The binder covers a patch of strands and loops on its target, a gamma carbonic anhydrase family protein, where acidic side chains lie among exposed nonpolar ones. The binder is a 65-residue minibinder that meets this surface with its first and third helices. All structures and effects described here are computed from models of the interface, not measured.

Target sequence: MAIEPFDNIEPTLGEGAFVADSADLIGRVTLGKQASIWYNATLRGDINEIIIGDYSNVQDNAVLHLSDDLPCVIGNHVTVGHSAIVHAATVEDGVLVGMGSIILDGSVIGENSIVGAGALVTGNTIVPPNSLVLGSPAKVVRTLTPEEQRAGRDLAEKYVAQSRKFLARDANPS

Starting binder: DEEDEEKLIALAERMLKYFGKDSEEAAKEVVEKLKEKYGAENIKSPDPKATTELIKLVYKYAKSN

Structure prediction before any mutation:
């Protein structure tokens, strides 16, 4: 686990945050309350900052980076799936970023949306709230049902619970 | 246009929240800078170009304040 400074700025971990042993957090990275960063994820806040909101999770092998002009912003109750890439983009509250998807510079994923597995959201794409986004290049294919709109938040809550089990394990090594 | 400006102010305040800098006053200031830089007649919501520039200005504001 590498929680490293860059330009004398260290990552900030909110109350109850979990960072897996093999995750790399560099520089200007802020984790909210009970956020979790999973194995082999890389969050490099060297050029600009990365913000991870409360109760959000960044899963195994995910990569978050940014640009000179744009931070990487992950809202509250967001799930960033395995091997997803979020580069200089904003992912609003309750979104589910499907595994293996790519979200590029200047894009905004509106609240409670689902980005489908393997989707490629090209630069400067603005996705309205409650949208299902699929494909490469990705398109909004429909509005989500009320049940689907809870998917990201429900999964984020499950990851909060899971992260607490990992924290309890680490705190009681005896 | 006023409806578009109101939507941009709301978006700016929502984006500023992620930096702990949200207020109606801050959001209005950011949108005023957007109007100065981009031209008031070129500001429409949900225009992707205006939205992207707004986010850049939100970040610049948050870093400076």
């Amino acid at each position: 686990m590498a929680i490293e400074p860059f330009d004398n700025i260290e990552p900030t971990l909110g109350e109850g945050a979990f960072v897996a042993d093999s995750a790399d957090l560099i520089g200007r990275v802020t984790l909210g309350k009970q956020a979790s960063i999973w194995y082999n994820a890389t969050l490099r806040g060297d050029i600009n900052e990365i913000i991870i909101g409360d109760y959000s999770n960044v899963q195994d092998n995910a990569v978050l980076h940014l640009s000179d002009d744009l931070p990487c912003v992950i809202g509250n109750h967001v799930t960033v799936g395995h091997s997803a890439i979020v580069h200089a983009a904003t992912v609003e509250d309750g979104v589910l970023v499907g595994m293996g998807s790519i979200i590029l510079d200047g894009s905004v994923i509106g609240e409670n949306s689902i980005v489908g597995a393997g989707a490629l959201v090209t630069g400067n794409t603005i996705v309205p709230p409650n949208s299902l986004v699929l494909g490469s290049p990705a398109k909004v294919v429909r509005t989500l049902t009320p049940e689907e709109q809870r998917a990201g938040r429900d999964l984020a809550e499950k990851y909060v619970a899971q992260s607490r089990k990992f924290l309890a394990r680490d705190a009681n090594p005896s | 246009d006023e409806e578009d400006e109101e939507k941009l102010i709301a978006l700016a305040e929502r984006m500023l929240k992620y930096f702990g800098k949200d207020s109606e006053e801050a959001a209005k200031e950011v949108v005023e800078k957007l109007k100065e830089k981009y031209g008031a007649e070129n500001i429409k919501s949900p225009d992707p170009k205006a939205t992207t520039e707004l986010i850049k200005l939100v970040y610049k504001y948050a870093k400076s304040n």

On binder helix 1, Arg14 pairs with target Glu92, Met15 rests against Thr90 and Glu92, Tyr18 hydrogen-bonds to Asp93, and Phe19 covers Glu49, Ile51 and Pro71. Helix 3 runs from target Ile126 and Asn124, past Leu70, to Arg28. Each mutant is made from and compared with the parent, the best design so far, and all changes are in the binder.

Phe19Asp is predicted to impair binding. It replaces the ring lying against target Glu49, Ile51 and Pro71, and the mutant cannot be placed reliably on the target. A short acid probably gives up nonpolar contact while bringing a like charge toward Glu49.

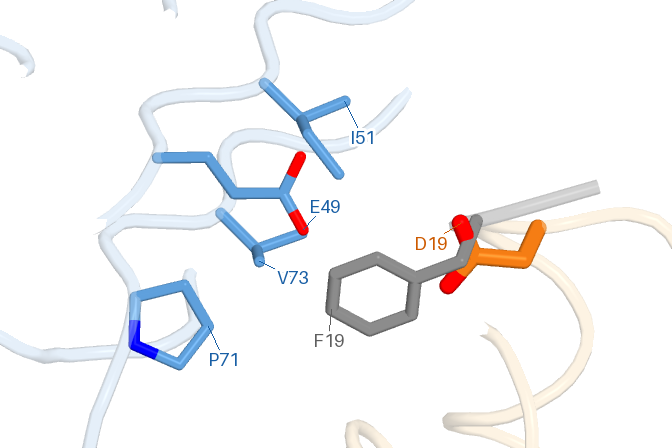
Phe19Asp beside target Glu49, Ile51, Pro71 and Val73, with the old side chain gray, the new one orange and target residues blue. Only one of the repeated predictions is pictured each time, with dashes for its possible hydrogen bonds; the description keeps to bonds found in a majority of the models.

Lys56Arg leaves predicted binding about the same, so lysine stays. Lysine touches target Asp69 and Leu70, whereas arginine keeps only Leu70. Hydrogen bonds appear from binder Tyr18 to the backbone of target Asp93 and from binder Tyr59 to target Glu49, without net benefit.

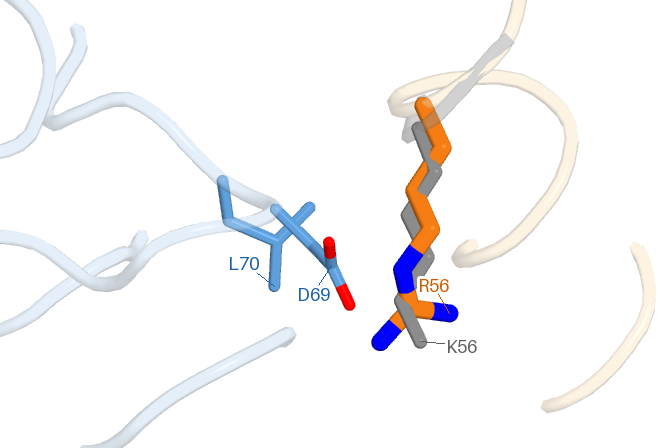
Lys56Arg with target Asp69 and Leu70.

The double mutant Phe19Ser + Tyr59Ile is predicted to impair binding. In the parent, both rings contact target Glu49 and Pro71, and the tyrosine also hydrogen-bonds to Arg28 and Asn48. The mutant yields no dependable arrangement; loss of aromatic cover is a plausible cause, but neither change can be singled out.

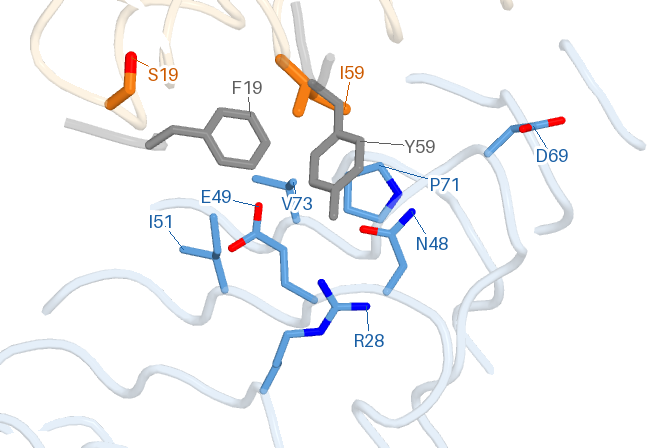
Phe19Ser + Tyr59Ile among target residues including Arg28, Asn48, Glu49, Ile51 and Pro71.

Met15Asn + Lys56Trp also impairs modelled binding. The methionine against target Thr90 and Glu92 becomes shorter and polar, while the lysine beside target Asp69 and Leu70 becomes a bulky ring. The resulting complex is too uncertain to show what either new side chain does.

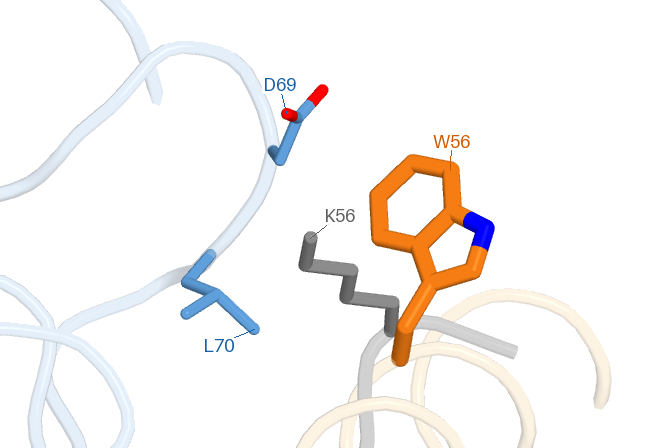
Lys56Trp next to target Asp69 and Leu70.

With Ile43Leu, predicted binding is essentially unchanged, and the parent stands. Neither side chain makes lasting contact with the target from this binder loop. Binder Tyr18 gains a hydrogen bond to the backbone of target Asp93, again to no evident advantage.

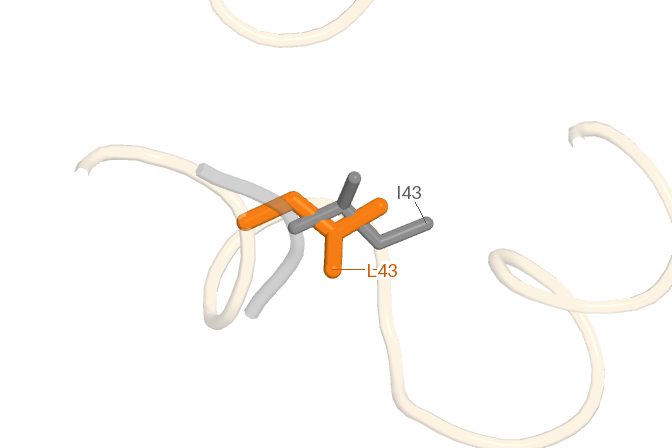
Ile43Leu, with no target residue near enough to draw.

Thr52Leu has little predicted effect and is not kept. A hydrogen bond to target Asn124 gives way to nonpolar contact with Leu70. Binder Tyr18 gains its backbone hydrogen bond, but binder Met15 leaves target Thr90 and Glu92, and binder Lys56 leaves Leu70. The gains and losses may cancel.

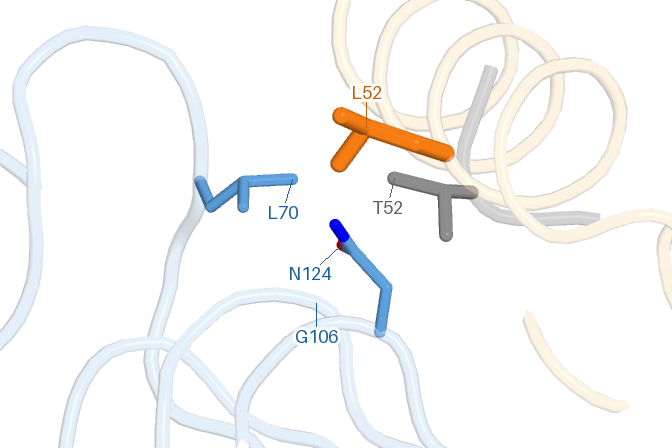
Thr52Leu with target Leu70, Gly106 and Asn124.

Phe19Leu + Lys56Asp is predicted to impair binding severely. No trustworthy placement emerges, so the new contacts are unknown. Leucine may cover target Ile51 and Pro71 less well than the ring, and aspartate may be repelled by target Asp69, but their shares in the loss cannot be separated.

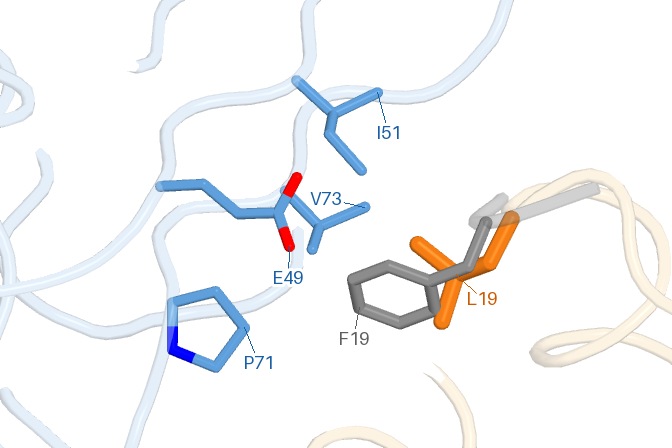
Phe19Leu laid onto the parent's pose, near target Glu49, Ile51, Pro71 and Val73.

Thr52Ser + Tyr59His is predicted to improve binding and becomes the parent. Serine loses the hydrogen bond to target Asn124 and only grazes that residue, Leu70 and Gly106. Histidine gives up the tyrosine's hydrogen bonds to target Arg28 and Asn48, forms one to Glu49 and stays against Pro71. A compact ring that can donate a hydrogen bond plausibly suits this acidic spot, although neither change is tested alone.

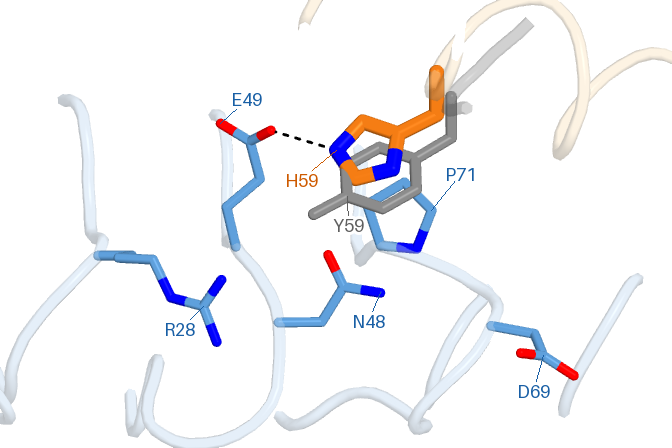
Tyr59His with target Arg28, Asn48, Glu49, Asp69 and Pro71.

His59Trp impairs predicted binding. The larger ring spreads over target Asn48, Glu49 and Pro71 but lacks the histidine's hydrogen bond to Glu49. A well-placed polar group appears to matter more here than added surface.

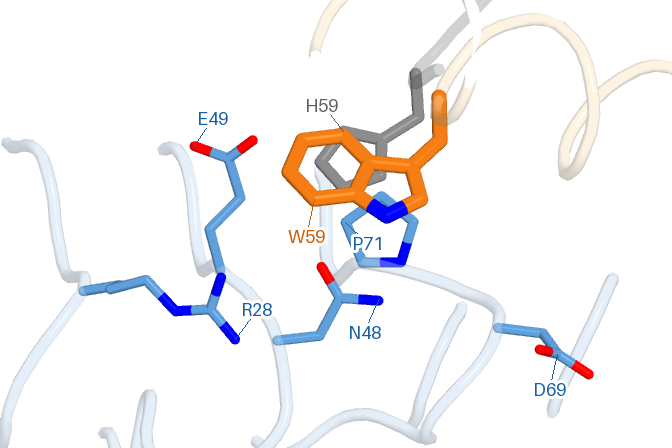
His59Trp among target Arg28, Asn48, Glu49, Asp69 and Pro71.

Ile55Gln is predicted to improve binding and is carried forward. Isoleucine leans on target Leu70, whereas glutamine lies against Gly106 and hydrogen-bonds to its backbone. Glycine leaves the main chain accessible to a slender amide, and this bond seems to outweigh the loosening of binder Met15 from target Thr90.

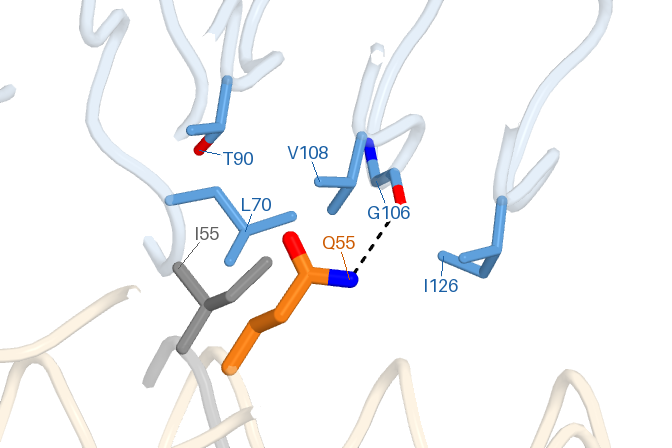
Ile55Gln with target Leu70, Thr90, Gly106, Val108 and Ile126.

Met15Leu + Ser52Thr improves computed binding, and both changes enter the parent. Where methionine only brushes target Thr90, leucine settles against Thr90 and Val108, a surface suited to a branched nonpolar side chain. Threonine, the starting residue at 52, restores the hydrogen bond to target Asn124. Either or both may supply the gain.

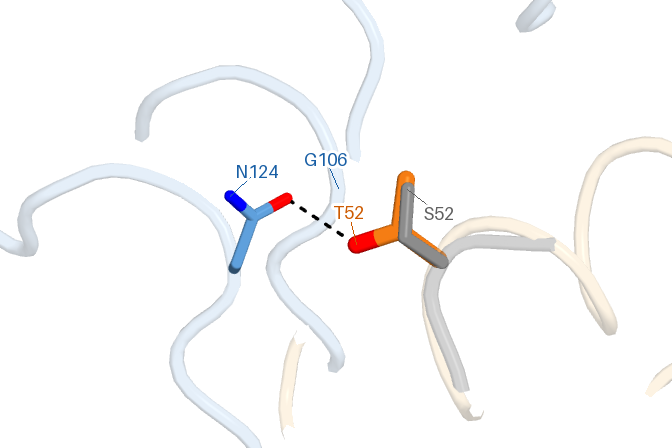
Ser52Thr beside target Gly106 and Asn124.

Gln55Leu is predicted to impair binding greatly. Leucine touches target Leu70, Gly106 and Val108, but its side chain cannot hydrogen-bond to the Gly106 backbone, and binder Leu15 loses contact with target Thr90. That both isoleucine and leucine fall behind glutamine suggests that the polar bond is what this position rewards.

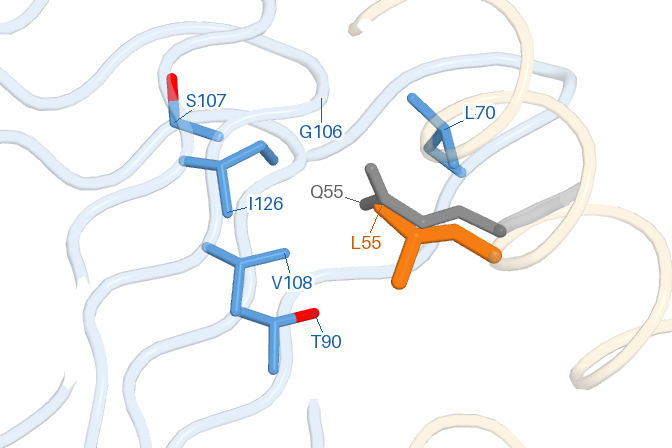
Gln55Leu among target residues including Leu70, Thr90, Gly106 and Val108.

For Thr51Val + His59Phe, the prediction is impaired binding. Valine keeps the threonine's contact with target Ile126, and phenylalanine remains on Pro71 without the hydrogen bond to Glu49. Binder Lys63 also loses the salt bridge it makes with Glu49 in the parent, and binder Lys56 parts from target Leu70. Lost pairing with Glu49 would fit the tryptophan result, though the valine may contribute.

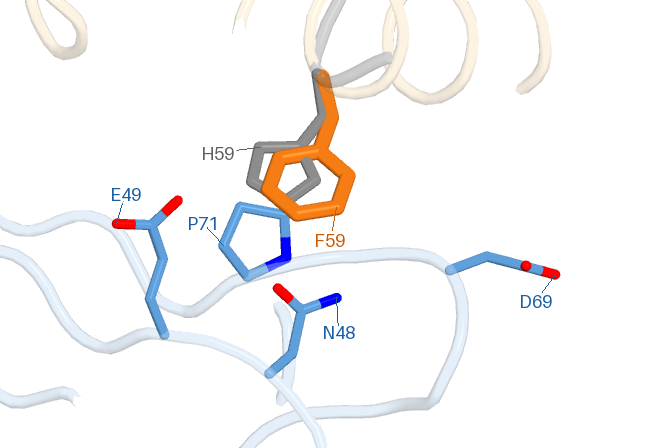
His59Phe with target Asn48, Glu49, Asp69 and Pro71.

Leu15Tyr + Lys17Ala sharply impairs modelled binding. Tyrosine trades the leucine's fit against target Thr90 and Val108 for a hydrogen bond to Glu92, and alanine removes a salt bridge to Asp93. Binder Tyr18 no longer lies against Glu92 and Asp93, and binder Gln55 loses its bond to target Gly106. New contacts from binder Phe19 to target Glu49 and from binder Pro48 to target Ile126 do not compensate. Such scattered effects suggest that the pair shifts how the binder sits.

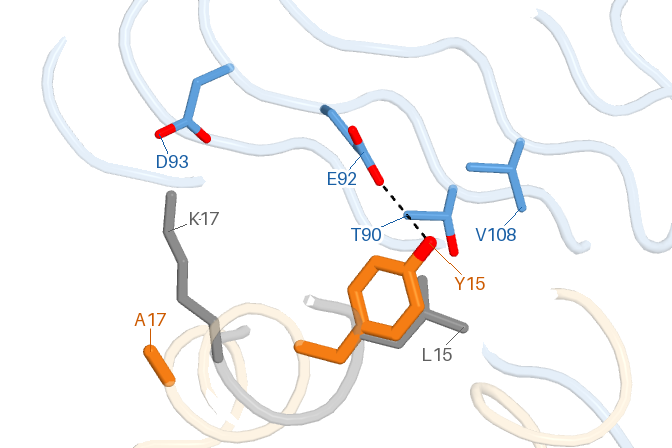
Leu15Tyr + Lys17Ala with target Thr90, Glu92, Asp93 and Val108.

Thr51Met + Lys56Met is roughly neutral for predicted binding, so the parent is retained. Binder Met51 still meets target Ile126, and binder Met56 still lies along target Asp69 and Leu70, without the salt bridge that the parent's lysine makes to Asp69. That bridge seems dispensable, unless the change at 51 offsets its loss.

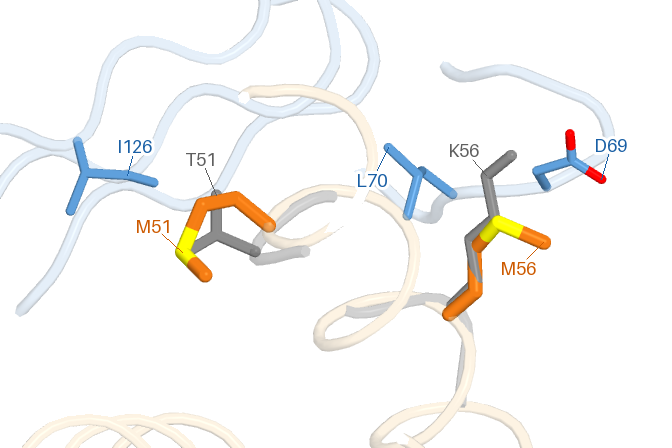
Thr51Met + Lys56Met near target Asp69, Leu70 and Ile126.

Arg14Leu is predicted to impair binding by a wide margin. Arginine forms a salt bridge with target Glu92, which leucine scarcely reaches. As this is the only change, the charge pair is probably an important anchor for helix 1.

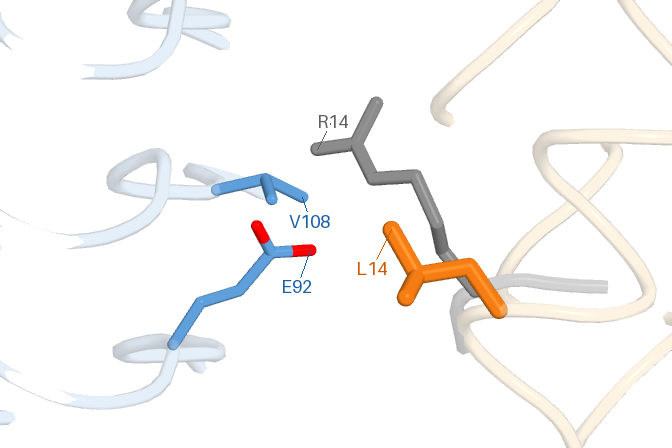
Arg14Leu with target Glu92 and Val108.

The best design of the series differs from the start by Met15Leu + Ile55Gln + Tyr59His. It is predicted to bind far better than the start, and its interface is modelled with confidence.

Final binder: DEEDEEKLIALAERLLKYFGKDSEEAAKEVVEKLKEKYGAENIKSPDPKATTELQKLVHKYAKSN

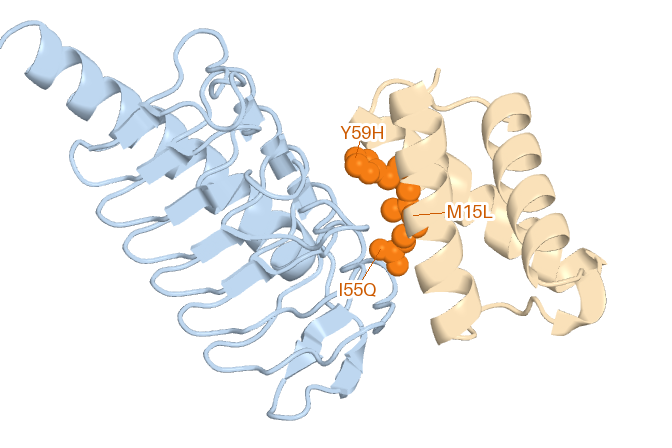
The final complex, with the target pale blue, the binder pale orange and side chains that differ from the start as orange spheres.

On helix 1, the predictions favor positive charge facing the target's acids: Arg14 for target Glu92 and, less certainly, Lys17 for Asp93. They also favor a medium-sized nonpolar residue such as leucine at 15, against target Thr90 and Val108, and phenylalanine at 19, over Ile51 and Pro71. Binder Tyr18 covers target Val73 and Gly75 and hydrogen-bonds to Asp93, but is never varied.

On helix 3, they favor well-placed hydrogen bonds: Gln55 to the backbone of target Gly106, His59 to target Glu49 and perhaps Thr52 to target Asn124. Binder positions 51, 52 and 56 tolerate some substitution. The changes to avoid, by these predictions, are an acid at 19, leucine at 14, an aliphatic side chain at 55 and a larger ring at 59 that forfeits the hydrogen bond to target Glu49.